# Fitting a minibinder to a Streptomyces NPCBM/NEW2 protein

The target is an NPCBM/NEW2 domain-containing protein from an unclassified Streptomyces, possibly just one domain of it. All structures and binding outcomes here are computer predictions, not laboratory measurements.

Target sequence: MVTPSATAPASPTEAPPQTPAPTTRTTAPPKGETKSLIRDLHPIETDRYPYDVGPVTVAGKTYPATLTTTCSVATWQLDRKYSTLRTGLAVTETTRSGYTFVFTVEKDGNEVSTVTREAGDPVLPLTVDVRDAFRVTLRMDSCGEPNGKAAWIDPVVTG

Starting binder, 63 residues: QLYPYSNYEVPVEELDKFLEKLNAKDLMKAYDPKKPGFWKSEDGKVFVMILSDGKAHVKVRED

The starting design sets its strands against a target loop containing Tyr49 and Pro50. The binder's Phe38, Phe47, Met49 and Lys59 surround that tyrosine, and its Tyr5 rests on the proline. To either side, the binder's Lys40 hydrogen bonds to the target's Thr46 backbone, and its Lys59 forms a salt bridge with the target's Asp52. Near the binder's N-terminus, Tyr3 lies against the target's Pro43, Val53 and Leu67.

Every substitution is in the binder, and each round builds on, and is compared with, the best design so far.

## The strands facing the target's Tyr49

What comes of changing phenylalanine 47 to leucine? The variant is a far poorer predicted binder, with no reliable placement on the target. The original ring, on the third strand, covers the target's Thr46, Tyr49 and Pro50. Leucine is also hydrophobic, but probably cannot match that broad, flat contact.

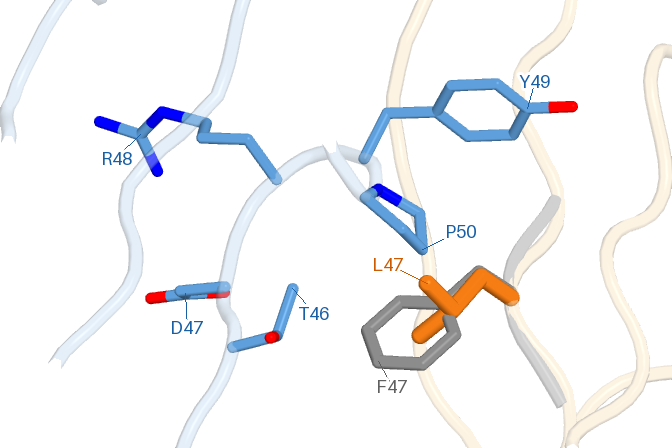
Phenylalanine 47 to leucine by the target's Thr46, Tyr49 and Pro50, with the old side chain gray, the new one orange and target residues blue. The close-ups each come from a single predicted structure, whose polar contacts are dashed; the text follows the consensus of the predictions, so the two can differ.

How does the design fare with phenylalanine 47 to tyrosine, histidine 57 to threonine and valine 58 to aspartate? It is predicted to bind much more weakly, and its position becomes uncertain. Residues 57 and 58, on the fourth strand, had backbone hydrogen bonds to the target's Tyr49. Aspartate suits strands poorly and may disturb them, though the added hydroxyl at 47 could also be responsible.

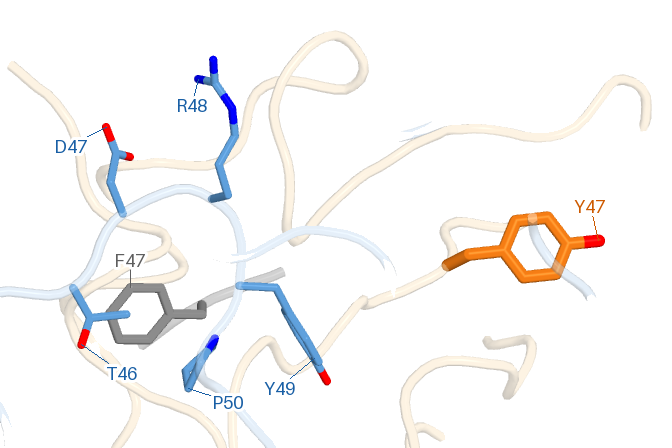
Phenylalanine 47 to tyrosine, with target residues Thr46 through Pro50.

What about histidine 57 to tryptophan alone? This is a better predicted binder and becomes the best design so far. The tryptophan only grazes the target's Tyr49, and the backbone hydrogen bonds from binder positions 57 and 58 disappear. The contacts do not explain the gain.

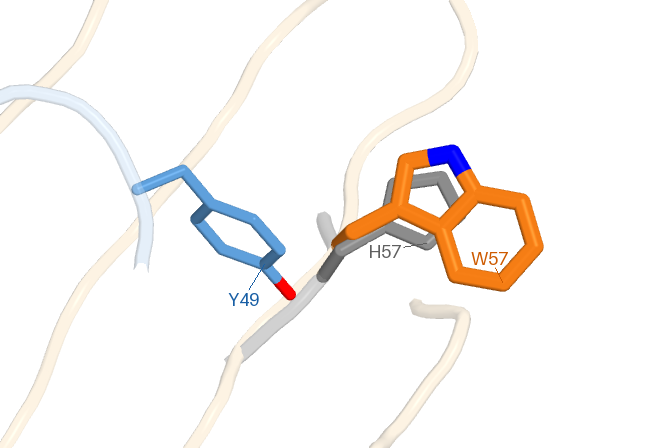
Histidine 57 to tryptophan beside the target's Tyr49.

What follows from leucine 2 to phenylalanine, methionine 49 to isoleucine and leucine 51 to arginine? The result is far inferior by the score and has no dependable binding mode. The binder's Leu2 only brushed the target's Ile38 and His42, while Met49 lay on the target's Tyr49 and Leu51 on its Pro146. Branching at 49 or charge at 51 might spoil those contacts, but the effects cannot be separated.

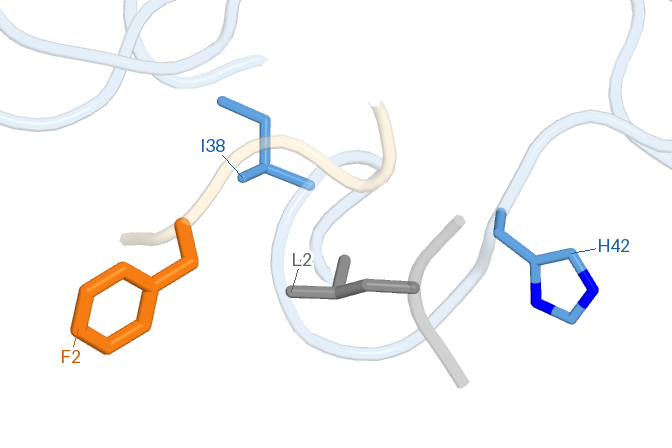
Leucine 2 to phenylalanine near the target's Ile38 and His42.

Where do tyrosine 5 to phenylalanine, valine 58 to tryptophan and lysine 59 to tyrosine lead? They give a much poorer predicted binder that cannot be placed with confidence. Tyrosine lacks the charge that paired the binder's Lys59 with the target's Asp52. Bulk at 58, or the altered ring over the target's Pro50, may also contribute.

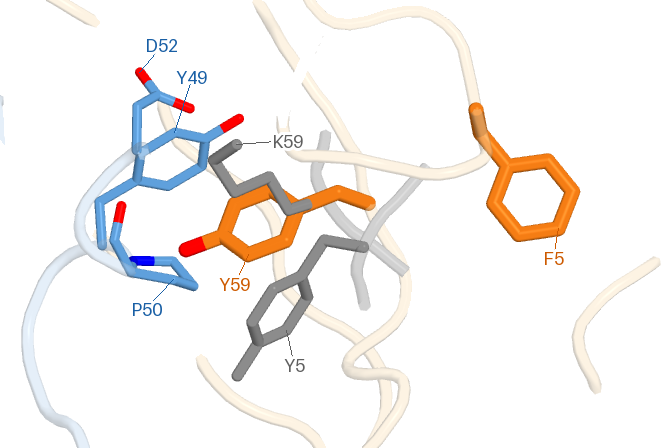
Lysine 59 to tyrosine and tyrosine 5 to phenylalanine, with the target's Tyr49, Pro50 and Asp52.

What happens with phenylalanine 47 to alanine, valine 48 to methionine and methionine 49 to threonine? Predicted binding is far weaker, and no clear arrangement emerges. Shortening binder residues 47 and 49 probably strips cover from the target's Tyr49, which the binder's Val48 hardly touched.

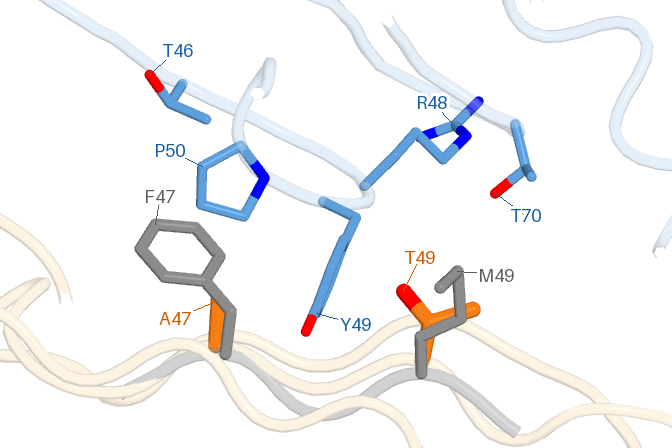
Phenylalanine 47 to alanine and methionine 49 to threonine around the target's Tyr49, Pro50 and Thr70.

## The N-terminus and the second strand

What is the effect of leucine 2 to phenylalanine, alanine 30 to serine and tryptophan 57 to arginine? The design is predicted to bind more tightly, and all three substitutions carry forward. Where leucine made glancing contact, the binder's Phe2 settles against the target's Pro43, Tyr51, Val53, Leu67 and Trp76, a largely hydrophobic patch well suited to a ring. Backbone hydrogen bonds also join binder residues 1 and 2 to the target's Leu41 and Ile38, respectively.

Position 30 stays out of steady contact and 57 remains marginal, so Phe2 is the likeliest contributor, though it is not isolated. Its presence in an earlier, much poorer variant shows how companion substitutions can obscure a residue's value.

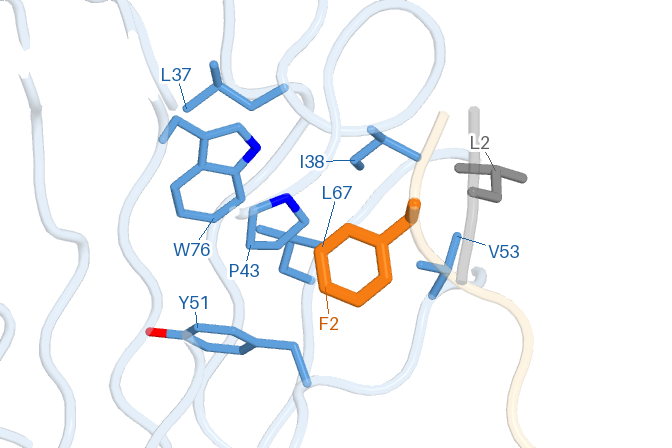
Leucine 2 to phenylalanine among the target's Ile38, Pro43, Tyr51, Val53, Leu67 and Trp76.

How do asparagine 7 to serine, phenylalanine 38 to methionine and methionine 49 to lysine work out? This variant is far inferior by the score. On the second strand, the binder's Phe38 spanned the target's Arg48, Tyr49, Cys71 and Cys143, whereas methionine keeps only Tyr49 and Cys71. The binder's Lys49 adds a hydrogen bond to the target's Thr70, and position 7 loses a faint contact. The whole binder shifts, and Phe2 leaves the target's Pro43 and Val53, so the cost may be spread across the interface.

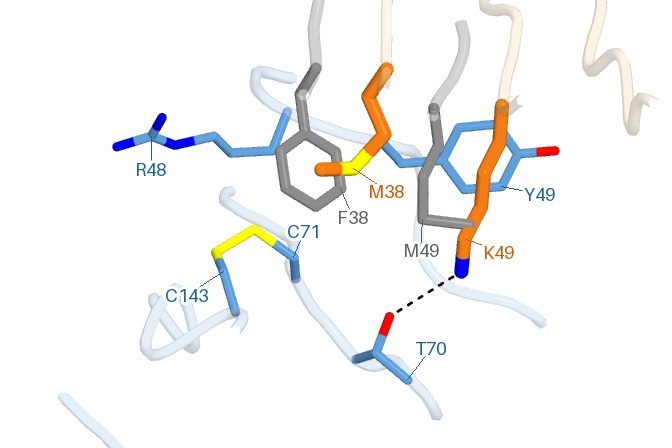
Phenylalanine 38 to methionine and methionine 49 to lysine, with the target's Arg48, Tyr49, Thr70, Cys71 and Cys143.

What do glutamine 1 to arginine, phenylalanine 2 to asparagine and lysine 40 to aspartate do? They make a far poorer predicted binder with no trustworthy placement. Small, polar asparagine is an unlikely match for the hydrophobic patch, and aspartate cannot replace lysine's hydrogen bond to the target's Thr46 backbone. Either could account for the drop.

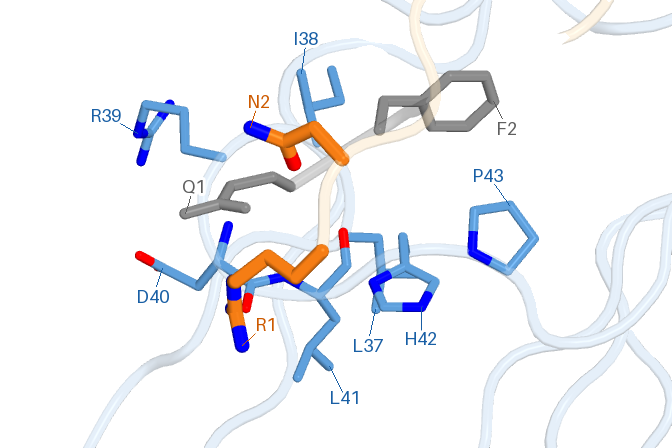
Phenylalanine 2 to asparagine and glutamine 1 to arginine along target residues Leu37 through Pro43.

What about glutamine 1 to alanine, tyrosine 5 to tryptophan and phenylalanine 38 to methionine? The design is predicted to bind far more weakly. The binder's Trp5 still rests on the target's Pro50, and the backbone bond from residue 1 moves from the target's Leu41 to His42. The binder's Met38 misses the target's Tyr49 and Cys143. Both methionine variants thus cover less than the ring did, a plausible but unproven cause.

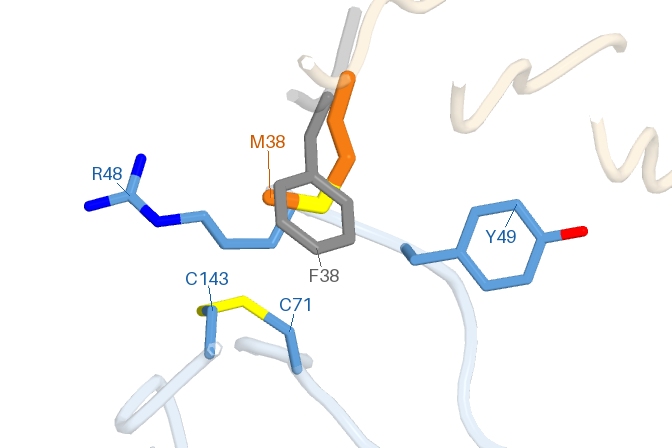
Phenylalanine 38 to methionine by the target's Arg48, Tyr49, Cys71 and Cys143.

How does the binder respond to phenylalanine 2 to asparagine, phenylalanine 38 to leucine and lysine 40 to leucine? It is much inferior by the score, and its location is unresolved. Two broadly contacting rings and the hydrogen bond donor facing the target's Thr46 go at once, so none can be singled out.

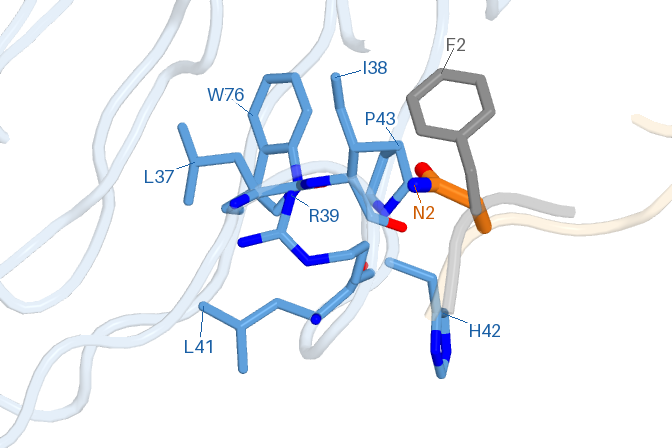
Phenylalanine 2 to asparagine near the target's Ile38, His42, Pro43 and Trp76.

What results from phenylalanine 2 to isoleucine, phenylalanine 38 to alanine and phenylalanine 47 to histidine? This is a poorer predicted binder. The binder's Ile2 merely skims the target's Ile38 and His42, and Ala38 falls short of the target's Cys143. The binder's His47 keeps a flat ring on the target's Tyr49 and Pro50 and hydrogen bonds to its Arg48 backbone. That, with new contacts from the binder's Pro36 and Ser52 to the target's Gly144, may limit the loss.

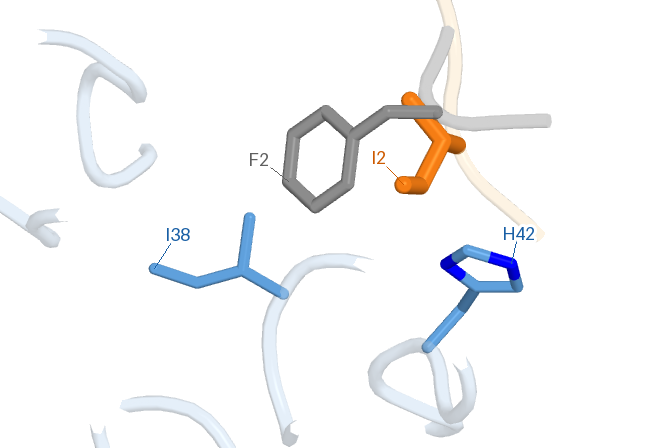
Phenylalanine 2 to isoleucine beside the target's Ile38 and His42.

Where do phenylalanine 38 to tyrosine, lysine 40 to leucine and valine 48 to isoleucine leave the design? Predicted binding becomes much weaker, with no convincing fit. Leucine cannot hydrogen bond to the target's Thr46 as lysine did, and the new hydroxyl at 38 might crowd the target's cysteines. Even a retained ring is no guarantee in this combination.

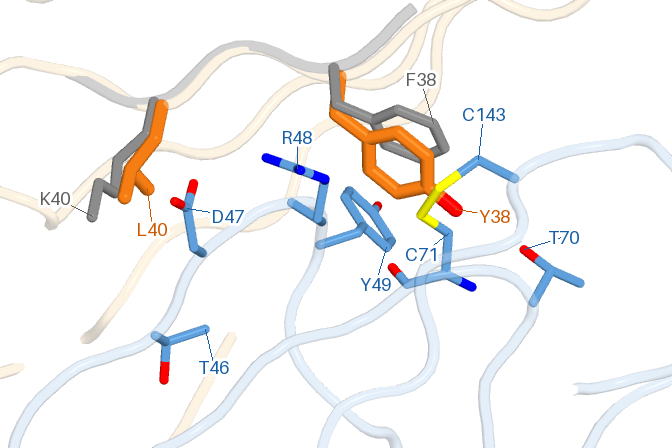
Phenylalanine 38 to tyrosine and lysine 40 to leucine, with the target's Thr46, Arg48, Tyr49, Cys71 and Cys143.

## Around the target's Asp52, Tyr49 and Asp47

What happens with leucine 51 to isoleucine, valine 58 to tryptophan and lysine 59 to arginine? The variant is a far poorer predicted binder and finds no reliable position. The binder's Leu51 and Val58 had only light contacts, and arginine could in principle still pair with the target's Asp52. Both variants with Trp58 fare badly, which suggests a problem with bulk, but both also replace Lys59.

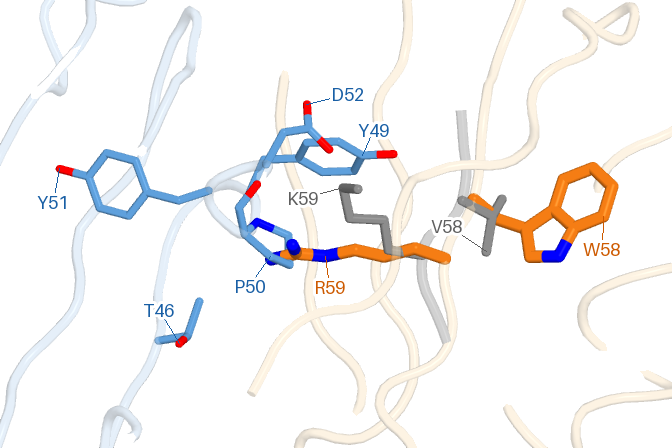
Lysine 59 to arginine and valine 58 to tryptophan near the target's Tyr49, Pro50 and Asp52.

How do proline 4 to lysine, methionine 49 to lysine and isoleucine 50 to valine fare? The design is superior by the score and becomes the best design so far. Positions 4 and 50 make no lasting target contact, while the binder's Lys49 lies on the target's Tyr49 as methionine did, presumably using its hydrocarbon stem. The visible gains are elsewhere: the binder's Tyr3 meets the target's Pro43, and Lys40 forms a salt bridge with the target's Asp47. Residue 1 loses its backbone bond to the target's Leu41. Any benefit may be indirect, and it belongs to the group.

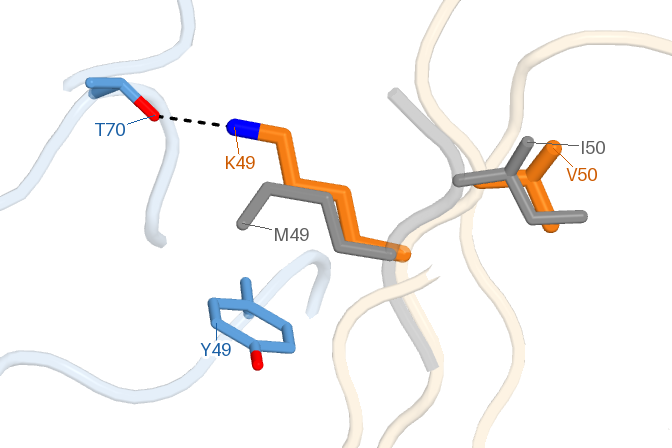
Methionine 49 to lysine and isoleucine 50 to valine, with the target's Tyr49 and Thr70.

What does lysine 40 to glutamate do by itself? The design is predicted to bind far more weakly and loses any well-defined placement. Lysine supplied both the hydrogen bond to the target's Thr46 and the salt bridge with its Asp47. Glutamate can supply neither and is probably repelled by the target's Asp47 and Glu45.

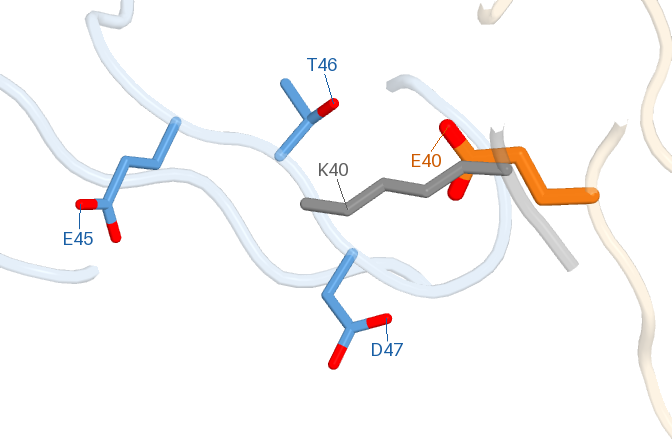
Lysine 40 to glutamate facing the target's Glu45, Thr46 and Asp47.

## The edges of the interface

What comes of glutamine 1 to glutamate? Predicted binding is about the same, and glutamine stays. Its backbone hydrogen bond to the target's His42 gives way to fleeting contacts along target residues 38 to 42, and the binder's Tyr3 leaves the target's Pro43. These contacts appear to matter little.

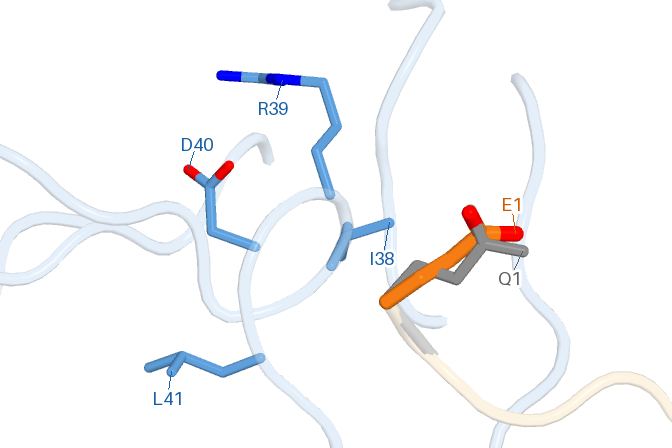
Glutamine 1 to glutamate by the target's Ile38, Arg39, Asp40 and Leu41.

What follows from glutamine 1 to leucine, lysine 49 to leucine and serine 52 to arginine? The result is a poorer predicted binder, despite several new contacts. The binder's Leu1 rests on the target's His42, and Leu49 extends to the target's Cys71 and Cys143. The binder's Arg52 trades serine's hydrogen bonds to the target's Glu145 for a salt bridge, but approaches the target's like-charged Arg96. Meanwhile the binder's Phe2 loses its backbone bonds to the target's Ile38 and Leu41 and its contact with Tyr51. These costs may outweigh the gains.

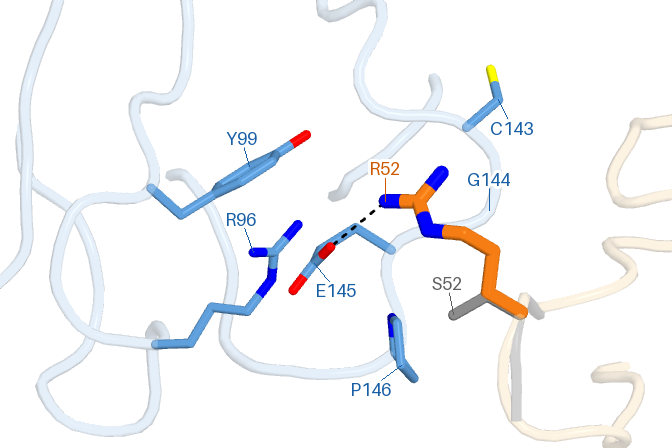
Serine 52 to arginine near the target's Arg96, Gly144, Glu145 and Pro146.

## What the target wants

The best design overall comes from the round that introduces Lys4, Lys49 and Val50, and it retains Phe2, Ser30 and Arg57. It is a far better predicted binder than the start, with a confidently modelled interface.

Final binder: QFYKYSNYEVPVEELDKFLEKLNAKDLMKSYDPKKPGFWKSEDGKVFVKVLSDGKARVKVRED

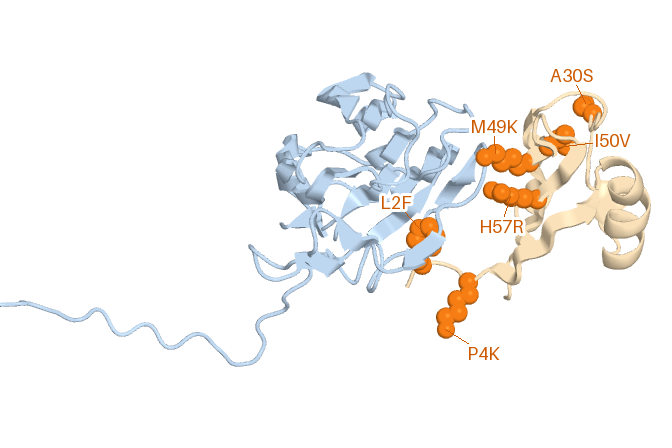
The final complex, with the target pale blue, the binder pale orange and side chains that differ from the start as orange spheres.

The predictions favor phenylalanine at three binder positions: 2 on the hydrophobic patch around the target's Val53, Leu67 and Trp76, 38 between its Arg48, Tyr49 and cysteines, and 47 over its Tyr49 and Pro50. They also favor lysines at 40 and 59, facing the target's Asp47 and Asp52. The evidence is most direct for Phe47 and Lys40, each tested alone.

In support, the preferred design has the binder's Tyr3 on the target's His42 and Pro43, Tyr5 on its Pro50, a long, unbranched side chain at 49 on its Tyr49, and small, polar Ser52 at its Glu145. Binder positions 1 and 57 appear more forgiving.

The predictions argue against a negative charge at binder position 40 and leucine at 47. More tentatively, they discourage shrinking the rings at 2 and 38, placing tryptophan or aspartate at 58, and adding contacts at the edge while loosening the hold of Phe2.